# Nanobody edits against a transcription factor IIS-like protein

Target, a transcription factor IIS-like protein: MAAFWLGTIKNMIDVKVICDACDKEIITESIVIQEERFADGLINAFFVCSSCGKKHHLLYHDDKTKELQAKIQACDDIHQKAKKKALVRKLKARLDQINNRV

Starting nanobody, numbered sequentially along the chain: QVQLVESGGGLVQAGDSLRLACAASGITSIIQTIGWFRQAPGKEREYIARINRDGSSTYYADSVKGRYTISRDNAKNTAYLQMNSLKPEDTANYYCAASDSKFAFPDEYAYDYWGQGTQVTVSS

Modelled complex:
């Protein structure tokens, strides 16, 4: 579950190629996405610059978005198109809501 | 409102190259993500490439990786798909699509605006 979700995050977001703290190049293929959970249920997906240790925020998500992603992954693309469409729209809307307000 | 118009399709031989264009008009400032999809007759629509607003992040499906390059020219409000080493199995209607979200999943349901498509036919 967590490894699949983190791989999906890499495919959805922009990653800077130069660290803005130490000006060294970040090798995007070697990025390890980590998560930290806050008390209100918000989860920060981030990576750490291997040269200077600066934490680079990628996106916020929560347990509901993880649940939606799992349901989308489980959809049969042939027989559950309407269900998958609704789930993808819900996930997109929730991610937009979370990340436009933090 | 955003309108998208694809161009550049045609009939080519295997091994040839083509460059598709996706011209955007209307309220183009809301576009965050541009993607390309294709659909062969009788098959499901396939997500093949995506580019973010400033061009710094791209995605390619394994079926086209290494052969196709997505780019965009924001001054012209146009995205491009350079297709090299074309194969007969690349024959399809090609669609560009746009989303007002940075979270453009590799799924057609994450895209809000669509062109009408341009046909690419690759003969052996």
């Amino acid at each position: 579950m967590a490894a699949f979700w983190l791989g999906t995050i890499k495919n959805m977001i922009d990653v800077k190629v130069i660290c803005d703290a130490c000006d060294k190049e970040i090798i995007t293929e070697s990025i390890v996405i980590q998560e930290e959970r806050f008390a209100d249920g918000l989860i920060n997906a981030f990576f750490v610059c291997s040269s200077c240790g600066k934490k680079h925020h990628l996106l916020y998500h929560d347990d509901k978005t993880k649940e939606l992603q799992a349901k989308i992954q489980a959809c049969d693309d042939i027989h559950q198109k309407a269900k998958k469409k609704a789930l993808v729209r819900k996930l997109k809307a929730r991610l937009d809501q979370i990340n436009n307000r933090v | 409102q955003v309108q998208l118009v694809e161009s550049g399709g045609g009939l080519v031989q295997a091994g040839d190259s083509l460059r598709l264009a996706c011209a955007a008009s209307g309220i183009t400032s809301i576009i965050q993500t541009i993607g390309w999809f294709r659909q062969a007759p009788g098959k499901e629509r396939e997500y093949i490439a995506r580019i973010n607003r400033d061009g710094s992040s791209t995605y390619y499906a394994d079926s086209v990786k290494g052969r196709y390059t997505i780019s965009r020219d924001n001054a012209k409000n146009t995205a491009y798909l350079q297709m090299n080493s074309l194969k007969p199995e690349d024959t399809a209607n090609y669609y560009c699509a746009a989303s007002d979200s940075k979270f453009a999943f590799p799924d057609e349901y994450a895209y809000d605006y669509w062109g009408q498509g341009t046909q690419v036919t690759v003969s052996s």

All structures and binding effects here were computed rather than measured, and may be mistaken.

## CDR3 and the target's helical face

The first mutant, N52L with F103G and Y111M, was predicted to be strongly deleterious. It had no reliable docked position. In CDR2, N52 had hydrogen-bonded to the target's D14, which leucine's side chain cannot do. In CDR3, glycine removed a ring that had rested on target L59, L95, D96 and N99, while Y111 had only grazed target R89. Either of the first two losses could explain the result.

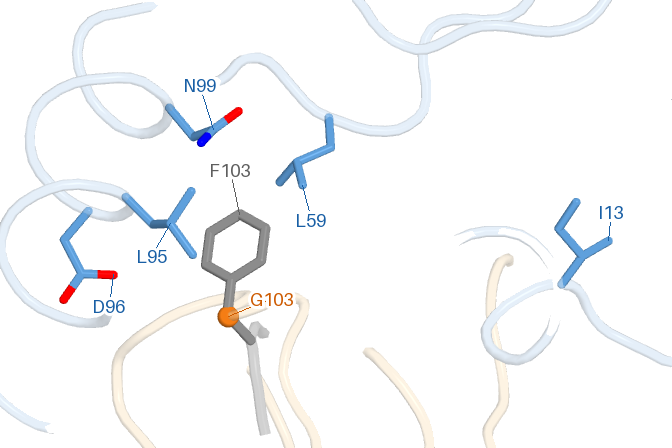
F103G near target L59, L95, D96 and N99, with the old side chain in gray, the new in orange and target residues in blue. Dashes in these pictures mark polar contacts in a single prediction; the text counts only contacts that most of the models share.

Y59I, F103Y and F105I together made the nanobody more likely to bind, by the model, and this mutant became the current lead. I59 kept tyrosine's contact with target N11. Y103 held target L59 and N99 but left L95 and D96, while I105 exchanged target L95 for V88 and retained M12, L91 and K92. Three hydrogen bonds disappeared elsewhere, so the contacts did not readily explain the gain.

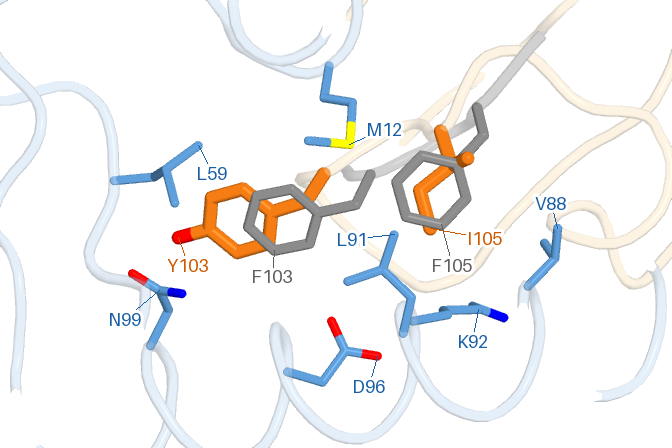
F105I and F103Y beside target M12, L59, V88, L91, K92 and N99.

Combining S101T, Y109G and D112N was predicted to do substantial harm. No dependable complex emerged. Y109 had lain along target K84, K85 and V88, and D112 had formed salt bridges with R89 and K92, so losing both ring and charge probably weakened the hold on these basic residues. Threonine retained the hydroxyl that S101 had offered target D96.

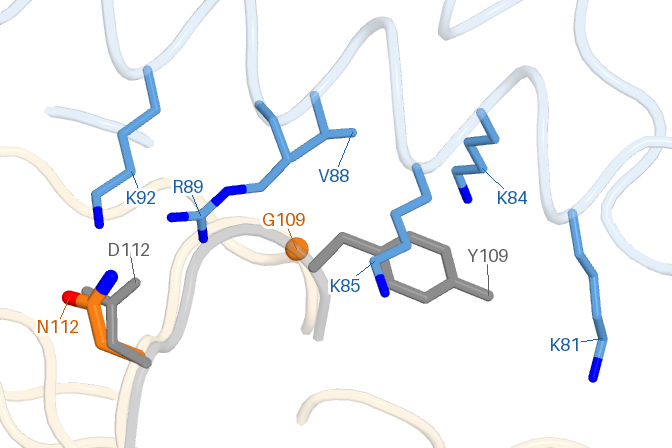
Y109G and D112N overlaid on the earlier pose, near target K84, K85, V88, R89 and K92.

With S99W, A104T and Y109D, binding became far less likely in the model. Its placement was uncertain. Aspartate might seem suited to the target's lysines, but it could not reproduce tyrosine's broad packing surface. S99 had only brushed target K92, and A104 target N11 and M12, so larger residues there may also have crowded the interface.

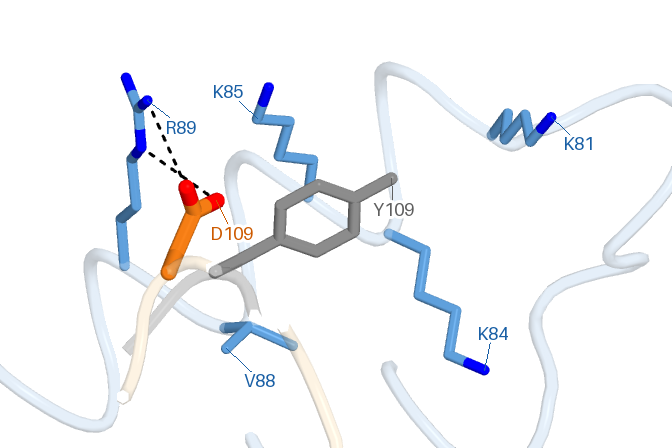
Y109D beside target K81, K84, K85, V88 and R89.

A mutant carrying Y103L, A104F and Y109A was predicted to be highly deleterious. It too lacked a credible pose. It removed the rings facing target L59 and V88 and added one at 104. Three different replacements of Y109 had now fared badly, suggesting that its ring mattered, although none was tested alone.

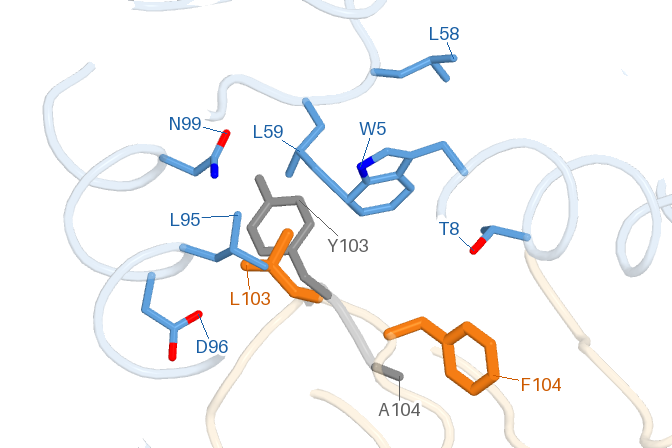
Y103L and A104F near target W5, T8, L59, L95 and N99.

## CDR2 and the middle of CDR3

The pair T58M and S101M was predicted to be beneficial and was carried forward. Neither residue at 58 touched the target steadily. M101 still lay against target K92 but gave up serine's hydrogen bond to D96. Y103 now bonded to D96 and the K92 backbone, while leaving N99, and the binder's D112 lost its bridge to K92. The newly anchored tyrosine may have outweighed those losses.

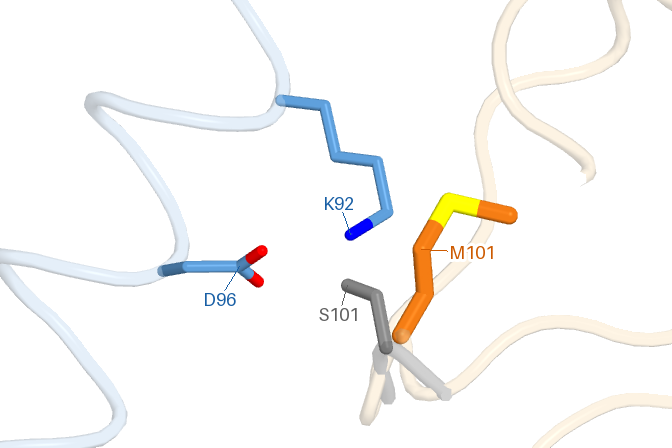
S101M beside target K92 and D96.

The model rated S57Y with Y103W and I105L much less likely to bind than the current lead. No trustworthy pose showed their new contacts. S57 had hydrogen-bonded to target D14, Y103 had combined packing with two hydrogen bonds, and I105 had sat against target L91 and K92. Larger rings or leucine's different branching may have spoiled these fits.

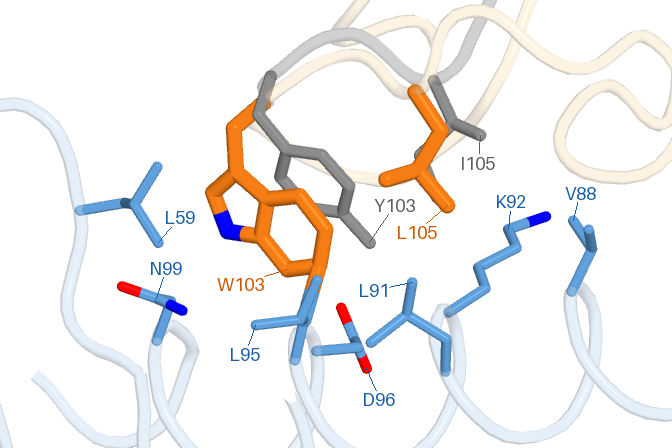
Y103W and I105L near target L59, L91, K92, L95 and D96.

R50K plus A104L carried a large predicted penalty. The complex was poorly defined. Lysine preserved the charge with which R50 had paired with target D14. A104 had been close enough to target M12 for a backbone-to-backbone hydrogen bond, and leucine's bulk may have prevented that approach.

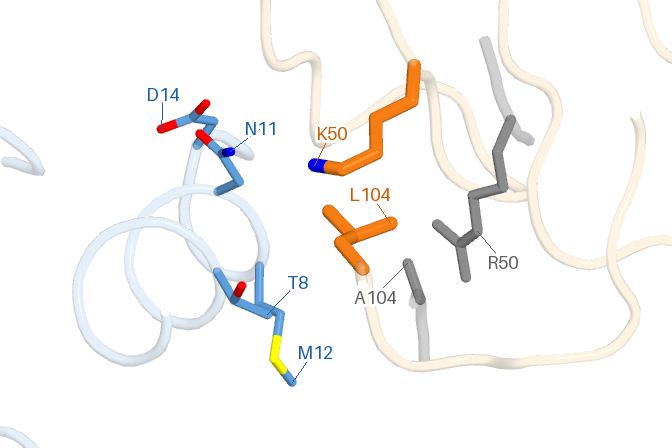
A104L and R50K near target T8, N11, M12 and D14.

Y103P, D107Y and D112A were jointly predicted to be severely deleterious. The model could not place this mutant reliably. Proline removed the aromatic ring and constrained the loop, while the other edits removed the acids paired with target K84 and R89. Any of these could have contributed.

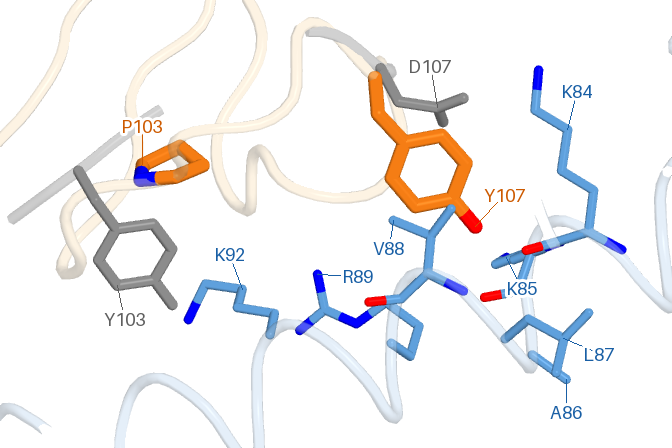
Y103P and D107Y overlaid on the earlier pose, near target K84, V88, R89 and K92.

## The target's N-terminal loop and strand

Binding was more likely, by the model, with R50Y, S56N and P106L, which became the current lead. The pose shifted. Y50 lost arginine's salt bridge to target D14, but L106 packed on target I9, where proline had only skimmed N11. N56 and the binder's M58 formed backbone hydrogen bonds with target I18 and K16, and the binder's I59 met V15. This strand-like pairing plausibly drove the gain, though no single edit could be credited.

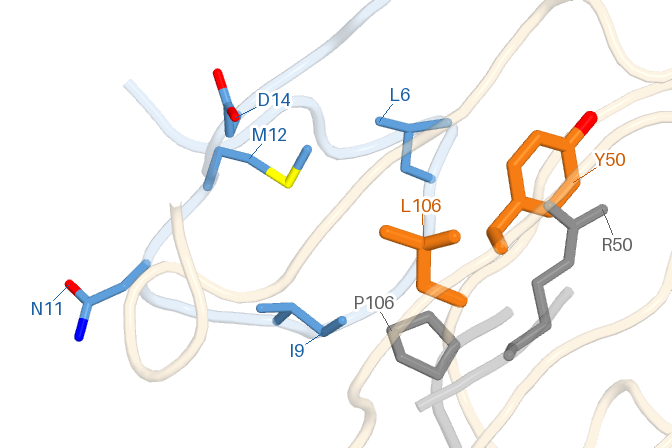
P106L and R50Y near target L6, I9, N11, M12 and D14.

The next mutant, M58L with L106Y and Y111V, was far less likely to bind in the model. It yielded no convincing pose. M58 had both packed on and backbone-bonded to target K16, and branched leucine may have fitted less well. Tyrosine may have been too large for L106's place against target I9. Y111 had made little contact.

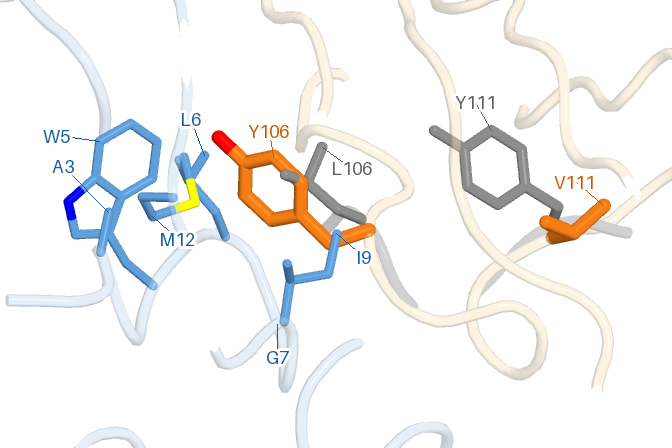
L106Y and Y111V overlaid on the earlier pose, near target W5, L6, I9 and M12.

Y50R, restoring the original residue, together with D100E was predicted to be beneficial, and both edits were kept. Neither new side chain held a steady target contact. D100 had bridged to target K92 but also sat near the like-charged D96, so the edit may have relieved repulsion. The binder's D112 regained K92, I59 reached target F4, and A104 bonded to the L6 backbone. Meanwhile M101 left target K92 and I105 left L95.

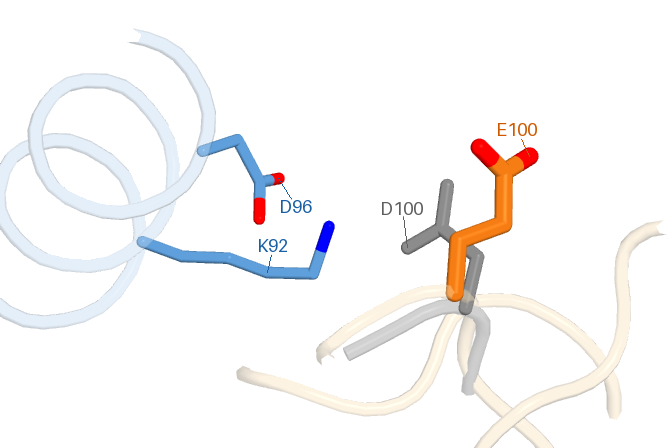
D100E beside target K92 and D96.

## CDR3 between the loop and the helical face

Y103W paired with A110V was predicted to be markedly deleterious. Its docking was unresolved. Tryptophan lacks the hydroxyl suited to bonding with target D96 and needs more room against L59 and L95. A110 had lightly touched target V88, R89 and K92, where valine might also have been cramped.

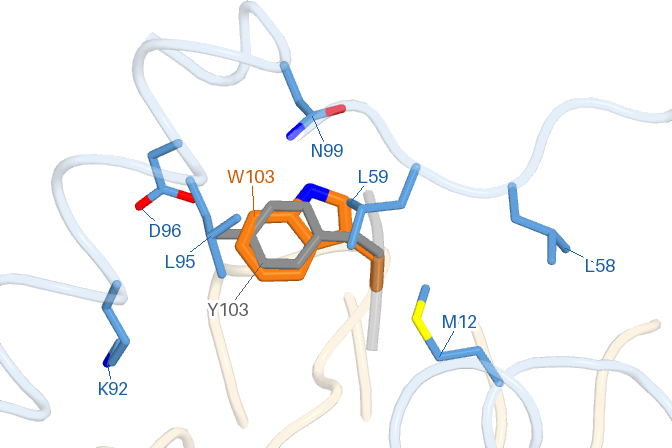
Y103W near target L59, K92, L95 and D96.

The model put S99G with Y103F and I105L far below the current lead in likelihood of binding. There was no firm pose to inspect. Phenylalanine removed the hydroxyl at 103, although the starting design had docked with that residue. Leucine may have disturbed I105's fit against target L6, L91 and K92, and glycine may have loosened the loop.

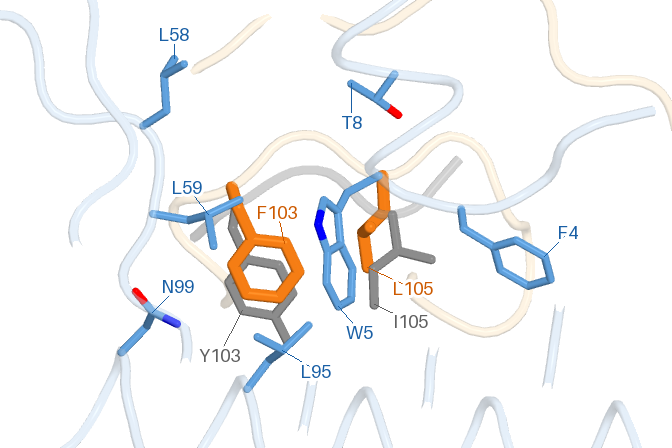
Y103F and I105L near target F4, W5, L59 and L95.

For S57H, Y103S and L106V, the predicted effect was strongly deleterious. The binding geometry remained uncertain. Serine kept a hydroxyl at 103 without tyrosine's reach or packing surface, and valine shortened a side chain that had touched target W5, I9 and I13. S57 had only grazed target F4, K16 and V17, perhaps with little room for histidine.

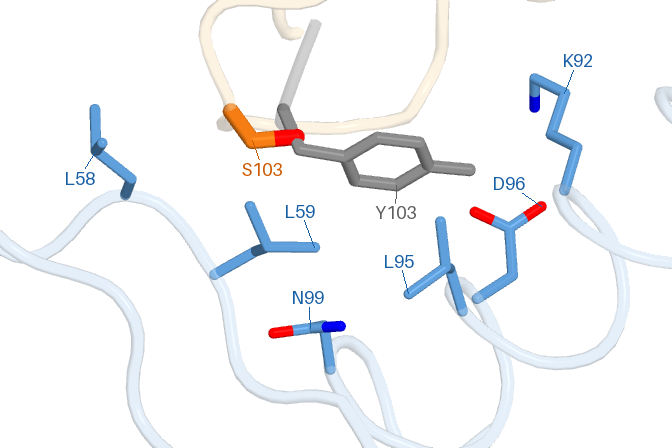
Y103S beside target L59, K92, L95 and D96.

L106R with D107Y left the nanobody much less likely to bind, by the model. No reliable complex was obtained. Arginine brought a charge to leucine's hydrophobic site. D107 had tied two target regions together, hydrogen-bonding to the T8 backbone and forming a salt bridge with K84, and tyrosine could not supply that charge.

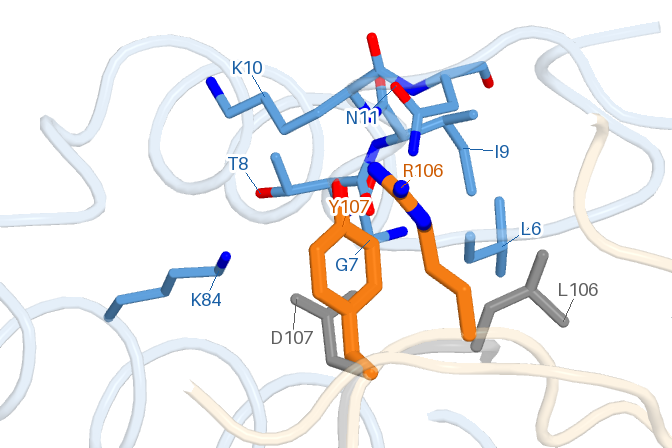
D107Y and L106R overlaid on the earlier pose, near target G7, T8, I9 and K84.

## The whole interface

The best design carried S56N, T58M, Y59I, D100E, S101M, F103Y, F105I and P106L. It had a confidently modelled interface and was predicted to be far more likely to bind than the start.

Final sequence: QVQLVESGGGLVQAGDSLRLACAASGITSIIQTIGWFRQAPGKEREYIARINRDGNSMIYADSVKGRYTISRDNAKNTAYLQMNSLKPEDTANYYCAASEMKYAILDEYAYDYWGQGTQVTVSS

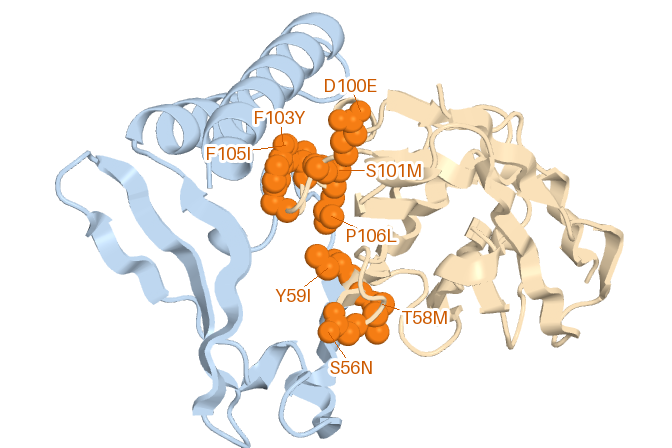
The final complex, with the target pale blue, the binder pale orange and side chains that differ from the start as orange spheres.

The predictions favored a binder that held the target's helical face, N-terminal loop and strand together. On the helical face, they favored tyrosine at 103, packing on target L59 and L95 and bonding to D96 and the K92 backbone, and tyrosine at 109 across target K84, K85 and V88. Acids at binder positions 44, 107 and 112 complemented target K81, K84 and the R89/K92 pair, respectively.

Toward the loop, they favored a small residue at 104, whose backbone bonded to target L6, and medium-sized aliphatic residues after it: I105 against target L6, L91 and K92, and L106 against W5, I9 and I13. Along the strand, the backbones of binder N56, M58, Y60 and D62 paired with target I18, K16, D14 and M12, while the binder's hydrophobic I59 covered F4, I13 and V15.

The predictions disfavored mutants that replaced the tyrosine at 103 or 109, neutralized D107 or D112, enlarged S57 or A104, or changed I105 or L106. Since every mutant combined edits, these preferences remained inferences about the individual positions.